# Reading an Antibody Interface on an ArnR1-like Winged Helix Domain

The surface this antibody covers is mostly helical and strongly charged, with acidic and basic patches side by side and a few aromatic residues between them. It belongs to the ArnR1-like winged helix-turn-helix domain-containing protein from the TACK group. All structures here are modelled, and whether a mutation raises, lowers or preserves binding is likewise judged by computation, not experiment.

Target sequence: MPIVPYNSLPWQALEILRVLHEDFDGRASLADLSGRVNLGGEEGRSKIALTDYYINKYLKGKYVSVELVEKKLYVNITEVGESIARRYSDFMSYEERMPLKKMKKKIKVEKIVGDKS

Starting antibody, heavy and light variable domains: VH: QVQLLESGGKLVKPGGSLRLSCAASGFTFSSRKMIWIRQAPGKGLEWISYIYPGGARKIYADSLMGRFTISRDNAKNSLYLQMNSLRTEDTAVYYCARSIVLRSSPYSFSPVFDHWGQGTLVTVSS VL: DIVMTQSPLSLPVTPGEPASISCRSSQSLVDVLGDTFLEWYLQKPGQSPQLLIYLVSNRASGVPDRFSGSGSGTDFTLKISRVEAEDAGVYYCMQTRHKTYTFGGGTKVEIK

A model of the two together, with the target as the first chain:
């Protein structure tokens, strides 16, 4: 079974997987998914176009599949995608929208212990 | 100090409804997946439901048949379980628990339930 | 749902002797990234459950090294090398591999 390091995907791709997993139970239209994610785009940019860019460049095939149903594009998480999202979601949930660079530093810590409030 | 305190358990008649609460303190509640588990008198543990930090995704045990609803209010650090159409077999101590992630390697980690409340007793009886 | 079957249901043990508890799942608990999502919890009399073992064989913080977990796929074992009086209680295995979680039926360890 191949090991898939979280640092092989940009944070925007991980965020798309997280939202698809957490908010949509693994399946959403591109429009609905785009409306829920925040990928750091500037005001005035198409959220759908930005989301579609990250899906096609980094996620399609291995981590999600995309299908056209009745004129709508749907994004479906794969088993590999869900396994990544599940790990990312549980690990990063209180640090939502943290830049991937900062997240990669935290992931390199040898052991993650529980929340200390 | 992590604390979870369930409340709302009482005697209700079959067909009735009841809402349980779980008050959380000592950790960042809004960052944690939260879980309800129950234990009927003299019986084993039964997982009921969990809810993701954002409150949107919720998963339920199949045996509940849509009768229970988990929810959370992150501003109030509170977890809820709304129970409808109660049956005598729903009689149990109800626990809330938090999930954390524990790690065994750079690529291996798992959610676990590291802290449980003391439970609240729900009795469903005529 | 995944069925988790524990044996024995009750295990009387003389202090200082080993104990062994079996847990079997109806489906593999290995995910596509190779992790096996099997945990062990102990519920001492009058207490809430506490985590003992995660990812099959890793002891949680503060758990004595007399506790060890092993197994693969669908068959798992919790061993106590030398049982102490404080180990009395009900032991549960639990799977979190699938989106619906399940506990085993429990094994009551009694000190003779």
């Amino acid at each position: 079974m191949p090991i898939v390091p979280y640092n092989s995907l940009p944070w925007q791709a991980l965020e798309i997987l997280r939202v698809l997993h957490e908010d949509f139970d693994g399946r959403a239209s591109l429009a609905d998914l785009s409306g829920r994610v925040n990928l750091g785009g500037e005001e005035g940019r198409s959220k759908i176009a930005l989301t579609d860019y990250y899906i096609n460049k980094y996620l399609k095939g291995k981590y999600v599949s995309v299908e056209l149903v009745e004129k709508k594009l749907y994004v479906n998480i794969t088993e590999v995608g869900e396994s990544i999202a599940r790990r990312y979601s549980d690990f990063m949930s209180y640090e939502e929208r943290m830049p991937l660079k900062k997240m990669k530093k935290k992931i390199k810590v040898e052991k993650i212990v529980g929340d200390k409030s | 100090q992590v604390q979870l305190l369930e409340s709302g358990g009482k005697l209700v008649k079959p067909g009735g409804s009841l809402r349980l609460s779980c008050a959380a303190s000592g950790f960042t509640f809004s960052s944690r997946k939260m879980i309800w588990i129950r234990q009927a008198p003299g019986k084993g543990l039964e997982w009921i439901s969990y809810i993701y930090p954002g409150g949107a995704r919720k998963i339920y045990a199949d045996s509940l048949m849509g009768r229970f609803t988990i929810s959370r209010d992150n501003a109030k650090n509170s977890l809820y379980l709304q129970m409808n159409s109660l049956r005598t077999e729903d009689t149990a101590v109800y626990y809330c628990a938090r999930s954390i992630v524990l790690r065994s390697s750079p690529y291996s980690f798992s959610p676990v339930f590291d802290h449980w409340g003391q439970g609240t007793l729900v009795t469903v009886s005529s | 749902d995944i069925v988790m079957t524990q044996s024995p249901l009750s295990l009387p043990v003389t202090p200082g002797e080993p104990a062994s508890i079996s847990c079997r799942s109806s489906q593999s608990l290995v995910d596509v990234l190779g992790d096996t999502f099997l945990e062990w919890y102990l519920q001492k009399p009058g207490q809430s459950p506490q985590l003992l073992i995660y990812l099959v064989s890793n002891r949680a913080s503060g758990v004595p090294d007399r506790f060890s977990g092993s197994g693969s796929g669908t068959d798992f074992t919790l061993k106590i090398s030398r049982v102490e009086a404080e180990d009395a209680g009900v032991y549960y295995c639990m799977q979190t591999r699938h989106k619906t979680y399940t506990f085993g039926g429990g094994t009551k360890v009694e000190i003779k």

Numbering runs sequentially along each chain. On the target, the acidic residues include E22, D23, D25, E79 and D90, the basic ones R36, R86 and R87, and the aromatic ones Y6, F91 and Y94. In the starting model, heavy K33 pairs with target D90, heavy R57 and light K99 with target D25, and light D31 and D35 with target R87. Each variant below is compared with the parent sequence, meaning the best design so far.

## 1. Heavy Y52->F + heavy A56->R

Both positions sit in the second heavy loop. Y52 hydrogen-bonds to target H21 and lies against H21 and E22; A56 only grazes E22, D23 and R36. Is this pair of mutations a favourable change for binding the target?

Result: Yes, it is predicted to be favourable, and the variant becomes the parent sequence. F52 keeps the contact with H21 and E22 without the hydrogen bond, while R56 reaches D23, though close to the like-charged R36. Attraction between R56 and D23 may help, but the two mutations are not separated.

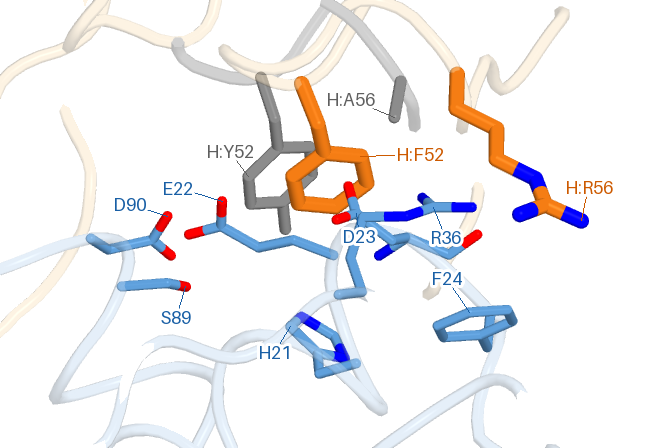
Heavy Y52->F and A56->R near target H21, E22, D23 and R36, with the old side chains gray, the new ones orange and the target's residues blue. Here and below, any dashes link polar atoms that lie close in one sampled model; the text goes by what most predictions agree on, which may be fewer bonds.

## 2. Heavy R103->K + light T96->A + light R97->L

Heavy R103, in the third heavy loop, skims target F91. In the third light loop, T96 makes a backbone hydrogen bond to R86, and R97 lies loosely near E79 and R86. What happens to binding when all three mutations go in?

Result: Binding is predicted to decrease, so the parent sequence stands. K103 now rests on Y94, but A96 has no steady contact and L97 merely grazes R86. One likely factor is that leucine gives up the positive charge near acidic E79; the variant cannot say how much each mutation contributes.

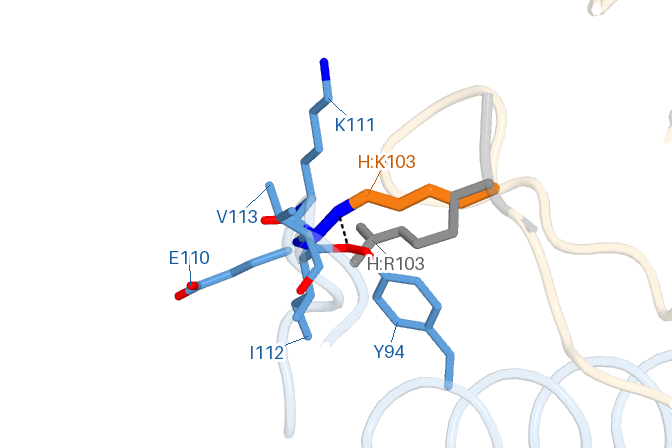
Heavy R103->K, with target Y94, K111 and I112 among the residues drawn.

## 3. Heavy R57->L + heavy F109->I

R57, in the second heavy loop, hydrogen-bonds to target H21 and forms a salt bridge with D25. F109, in the third, lies against Y6, R87 and F91. Is this variant an improvement on the parent sequence?

Result: No, the two are predicted to be roughly equal, and the parent sequence stays. L57 keeps only E22, and I109 only R87. So much contact disappears that a loss would seem natural; the modelled contacts do not explain the tie.

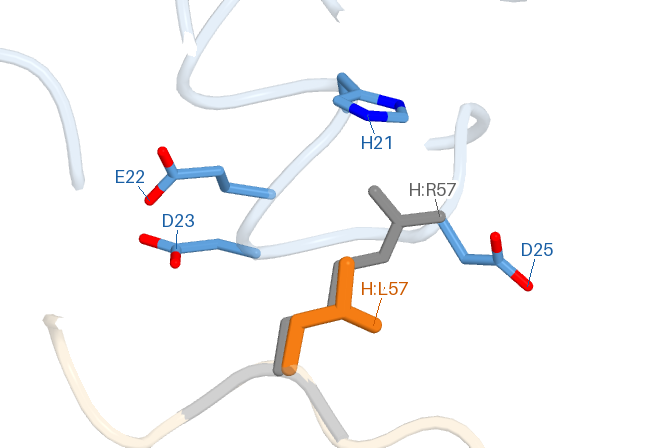
Heavy R57->L beside target H21, E22, D23 and D25.

## 4. Heavy K33->L + heavy R103->T + light R97->F

K33, in the first heavy loop, sits loosely by target D90. Heavy R103 skims F91, and light R97 lies near E79 and R86. Is the variant better, worse or the same as the parent sequence?

Result: Much worse, by prediction, and the parent sequence is kept. The model gives no reliable placement, so there are no new contacts to read. Removing three positive charges from a binder that faces several acidic residues is a plausible cause, shared among the three mutations.

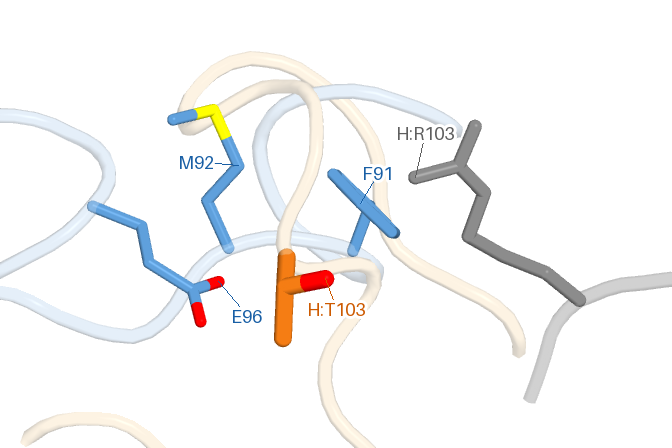
Heavy R103->T, shown with target F91, M92 and E96.

## 5. Heavy F52->G + light T96->S

Heavy F52 lies against target H21 and E22, and light T96 makes its backbone hydrogen bond to R86. Would these mutations be favourable, unfavourable or neutral?

Result: Neutral, according to the prediction; the parent sequence does not change. G52 touches nothing steadily, while S96 keeps the backbone bond. Heavy R57 also loses its hydrogen bond to H21, and heavy Y107 gains a backbone bond to Y6. Serine is small and polar like threonine, which may be why position 96 tolerates it.

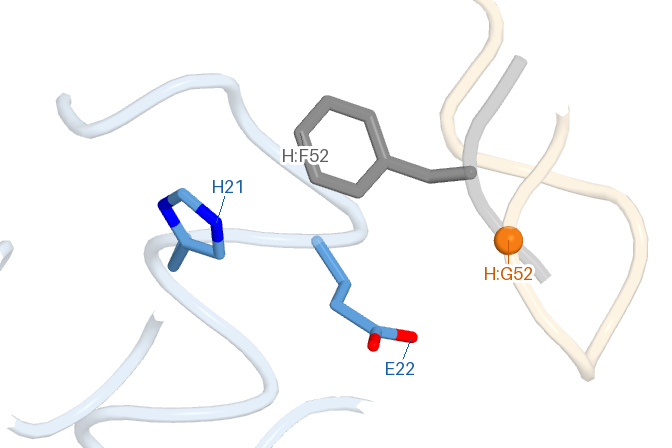
Heavy F52->G beside target H21 and E22.

## 6. Light V32->G

V32, in the first light loop, lies against target E79 and V80. What happens to binding if its side chain is removed?

Result: Binding is expected to increase, and this variant is the new parent sequence. G32 makes a backbone hydrogen bond to S83, and neighbouring light D31 gains a salt bridge with R86. Heavy F52 and R56 lose contacts with H21 and D23. The added charge pairing at D31 may outweigh those losses.

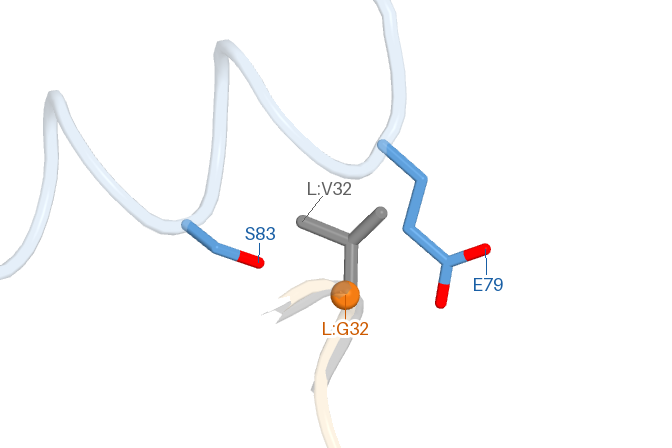
Light V32->G beside target E79 and S83.

## 7. Heavy T28->V + heavy R32->Y + light L33->R

In the first heavy loop, T28 grazes target E96 and R32 rests on Y94. In the first light loop, L33 lies against S83 and R87. Does this variant improve on the parent sequence?

Result: No, it is predicted to be a large step backward, and the parent sequence remains. No dependable pose emerges. Arginine at light 33 would bring a positive charge towards R87, so repulsion is a reasonable suspect, though the other two mutations could also contribute.

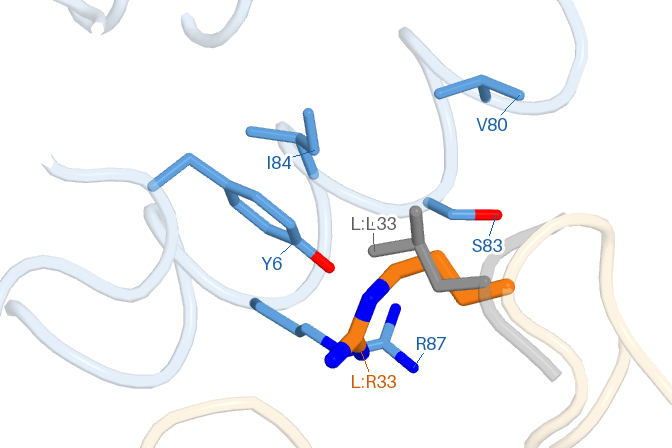
Light L33->R, with target S83, I84 and R87 among the residues drawn.

## 8. Heavy V101->P + heavy P111->S + light G32->V

In the third heavy loop, V101 lies against target D90 and Y94, and P111 against D90. Light G32 makes its backbone hydrogen bond to S83. Is the variant better, worse or the same?

Result: Better, by prediction, and it becomes the parent sequence. P101 touches D90, S93 and Y94; S111 hydrogen-bonds to D90 through both backbone and side chain; V32 returns to E79 and V80. The salt bridges from heavy K33 to D90 and light D31 to R86 disappear. Serine's polar side chain may suit D90 better than proline, but the gain belongs to the trio.

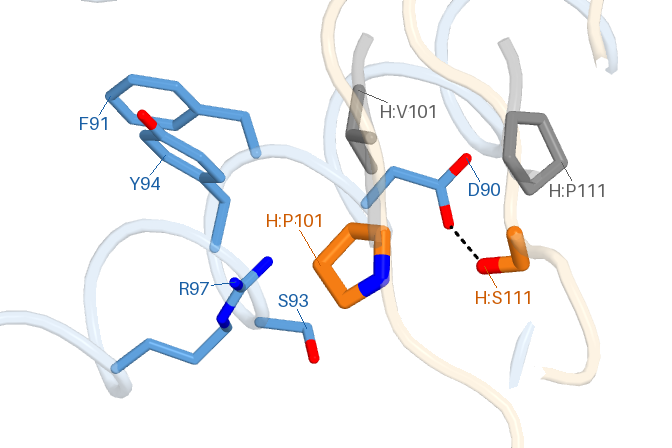
Heavy V101->P and P111->S near target D90, S93 and Y94.

## 9. Light D31->N

D31, in the first light loop, hydrogen-bonds to target S83 and forms a salt bridge with R87. Is swapping it for asparagine a favourable change?

Result: No, it is predicted to be strongly unfavourable, and the parent sequence stays. The model finds no trustworthy pose. Asparagine is similar in size but neutral, so the missing negative charge opposite R87 is the likely reason.

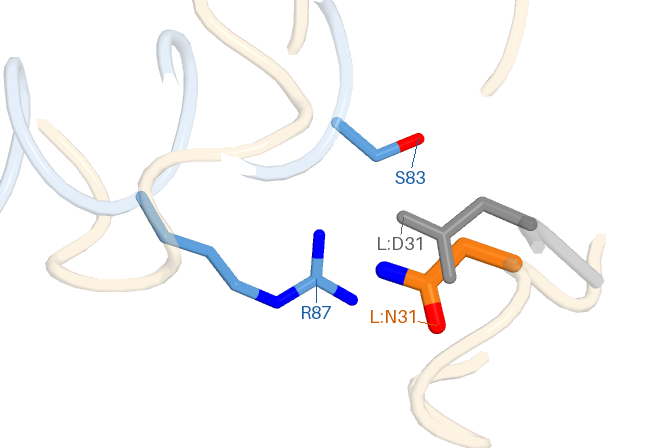
Light D31->N beside target S83 and R87.

## 10. Heavy S31->Q

S31, in the first heavy loop, sits loosely near target S93 and E96. What happens to binding with the longer glutamine?

Result: Binding is predicted to decrease; the parent sequence is retained. Q31 gains a backbone hydrogen bond to S93, and heavy Y107 meets E110. Meanwhile heavy F109 loses D90, and light D35 loses its packing against R87. Glutamine's greater bulk may disturb the fit, but the local contacts alone do not explain the loss.

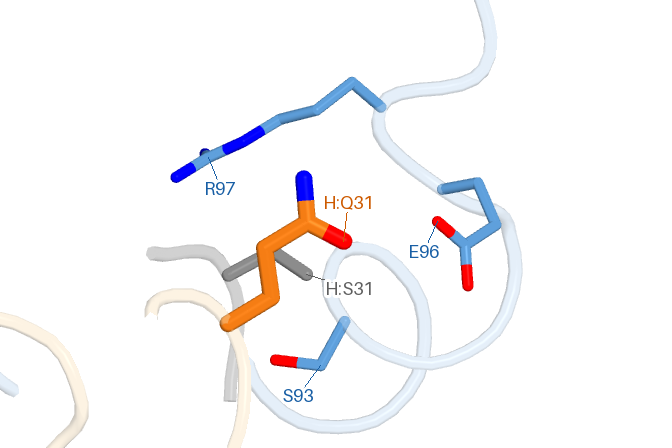
Heavy S31->Q near target S93, E96 and R97.

## 11. Light F37->D

F37, in the first light loop, lies flush against target R86. Does aspartate there improve on the parent sequence?

Result: No, the prediction is a large step backward, and the parent sequence holds. No confident placement results. Aspartate has the opposite charge to R86, yet it lacks phenylalanine's broad aromatic surface, which is probably what this position needs.

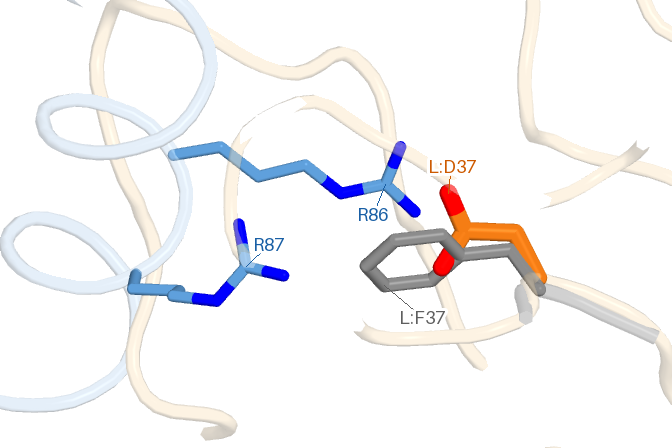
Light F37->D beside target R86 and R87.

## 12. Heavy S31->N + light F37->Y + light T100->R

Heavy S31 is loosely placed near target S93 and E96, light F37 covers R86, and light T100 has no steady contact. Is the variant better, worse or the same?

Result: The same, by prediction, so the parent sequence carries on. N31 now leans on target R97, Y37 still covers R86, and R100 remains without a steady contact. Tyrosine keeps the aromatic ring, which likely explains why it is tolerated at light 37.

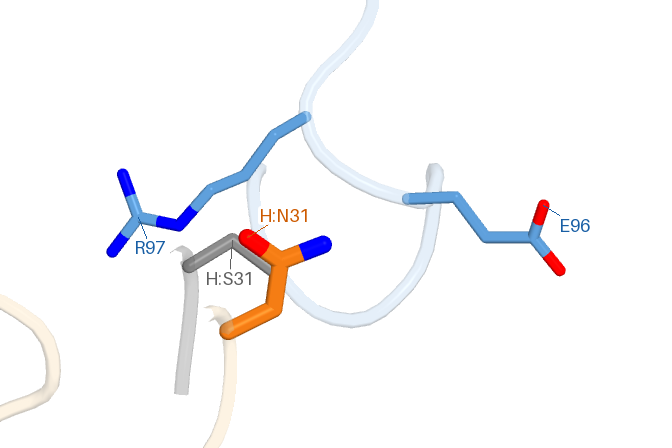
Heavy S31->N near target E96 and R97.

## 13. Heavy S111->E

S111, in the third heavy loop, hydrogen-bonds to target D90 through backbone and side chain. Would glutamate be favourable here?

Result: No, it is predicted to be unfavourable, and the parent sequence stays. E111 forms a salt bridge with R86 but sits close to D90. Repulsion between these two negative charges may cost more than the new pairing returns.

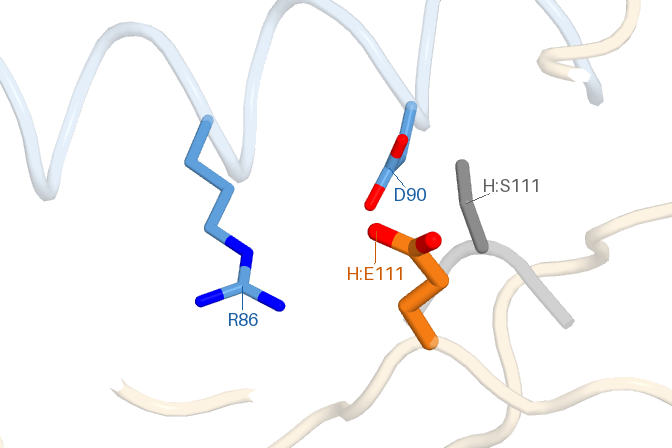
Heavy S111->E beside target R86 and D90.

## 14. Heavy F109->L + light K99->L

Heavy F109 lies against target D90, F91 and Y94, and light K99, in the third light loop, forms a salt bridge with D25. What happens to binding when both become leucine?

Result: Binding is predicted to fall sharply, and the parent sequence is kept. L109 only grazes R87, and L99 has no steady contact. Losing an aromatic surface and a charge pair together is a plausible cause; their shares are unknown.

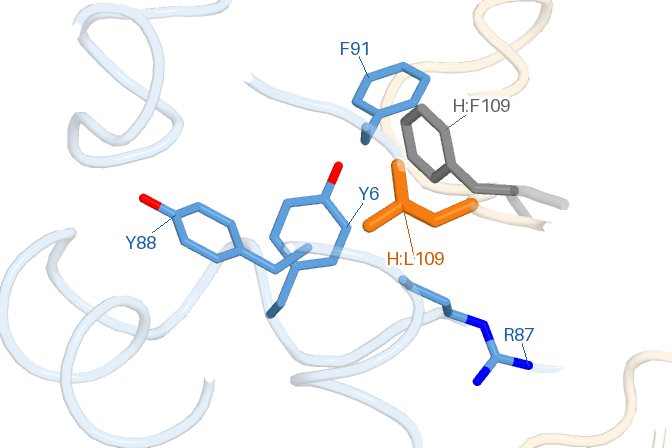
Heavy F109->L, with target Y6, R87 and F91 among the residues drawn.

## 15. Heavy R32->P + heavy P101->F

R32, in the first heavy loop, hydrogen-bonds to target S93. P101, in the third, touches D90, S93 and Y94. Is this variant an improvement?

Result: No, it is a predicted step backward, and the parent sequence remains. P32 has no steady contact, while F101 meets D90, F91 and Y94. Heavy K33 regains its salt bridge with D90, but heavy F109 loses D90 and F91. Proline cannot replace arginine's polar side-chain contact, which may contribute.

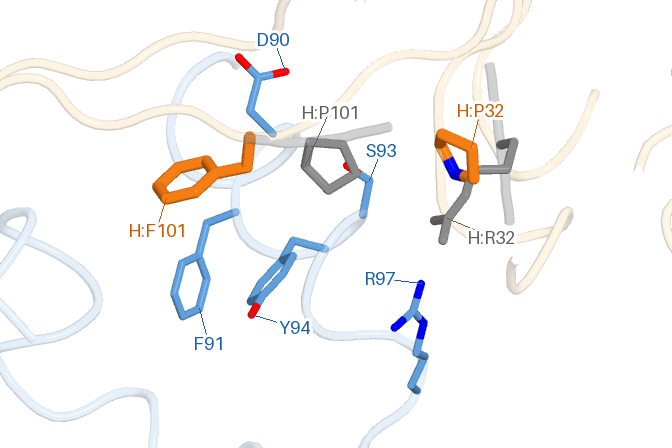
Heavy R32->P and P101->F near target D90, F91, S93 and Y94.

## 16. Heavy Y107->S + heavy S110->R

Both residues are in the third heavy loop: Y107 brushes target Y6 and R87, and S110 brushes D90. Is the variant better, worse or the same?

Result: Worse, by prediction, leaving the parent sequence in place. S107 moves onto I112, R110 still only brushes D90, and light D35 loses its packing against R87. Serine offers far less surface than tyrosine, a possible but unisolated reason.

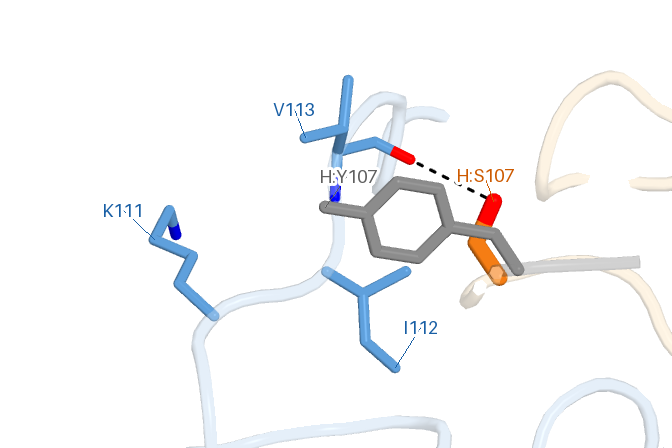
Heavy Y107->S near target K111, I112 and V113.

## The overall best design

The best design is the variant from section 8, predicted to bind far better than the starting antibody. It differs from the start by heavy Y52->F, A56->R, V101->P and P111->S; light 32 is valine again. Its modelled interface carries moderate confidence.

Final antibody, heavy and light variable domains: VH: QVQLLESGGKLVKPGGSLRLSCAASGFTFSSRKMIWIRQAPGKGLEWISYIFPGGRRKIYADSLMGRFTISRDNAKNSLYLQMNSLRTEDTAVYYCARSIPLRSSPYSFSSVFDHWGQGTLVTVSS VL: DIVMTQSPLSLPVTPGEPASISCRSSQSLVDVLGDTFLEWYLQKPGQSPQLLIYLVSNRASGVPDRFSGSGSGTDFTLKISRVEAEDAGVYYCMQTRHKTYTFGGGTKVEIK

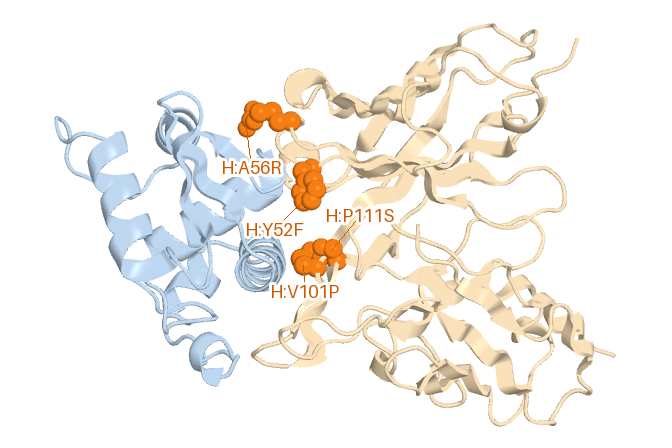
The whole final complex, with the target pale blue, the binder pale orange and the side chains that differ from the start shown as orange spheres.

## What this target wants from a binder

The clearest lessons come from single mutations. The predictions favor a negative charge at light 31, opposite target R87: even neutral asparagine is heavily penalised. They favor an aromatic residue at light 37, over target R86, where phenylalanine and tyrosine both serve but aspartate does not. At heavy 111, beside target D90, serine is preferred to glutamate, so avoid adding negative charge there. At heavy 31, serine is preferred to glutamine, while asparagine is tolerated in a combination.

Other lessons are more tentative because mutations came together. Positive charges at light 97 and 99 face target E79 and D25, and variants that remove them score worse. An aromatic residue at heavy 109 looks useful, though isoleucine is tolerated in one pairing. Arginine at heavy 56 arrives with a gain, near target D23. Avoid positive charge at light 33, close to target R87.

Some positions look forgiving. Heavy 52 accepts phenylalanine or glycine, light 32 accepts valine or glycine, and leucine at heavy 57 costs little in its one pairing, despite the contacts it gives up. Overall, the predictions favor matching each charge to its opposite on the target, keeping aromatic cover over R86, and not judging a mutation by its contacts alone.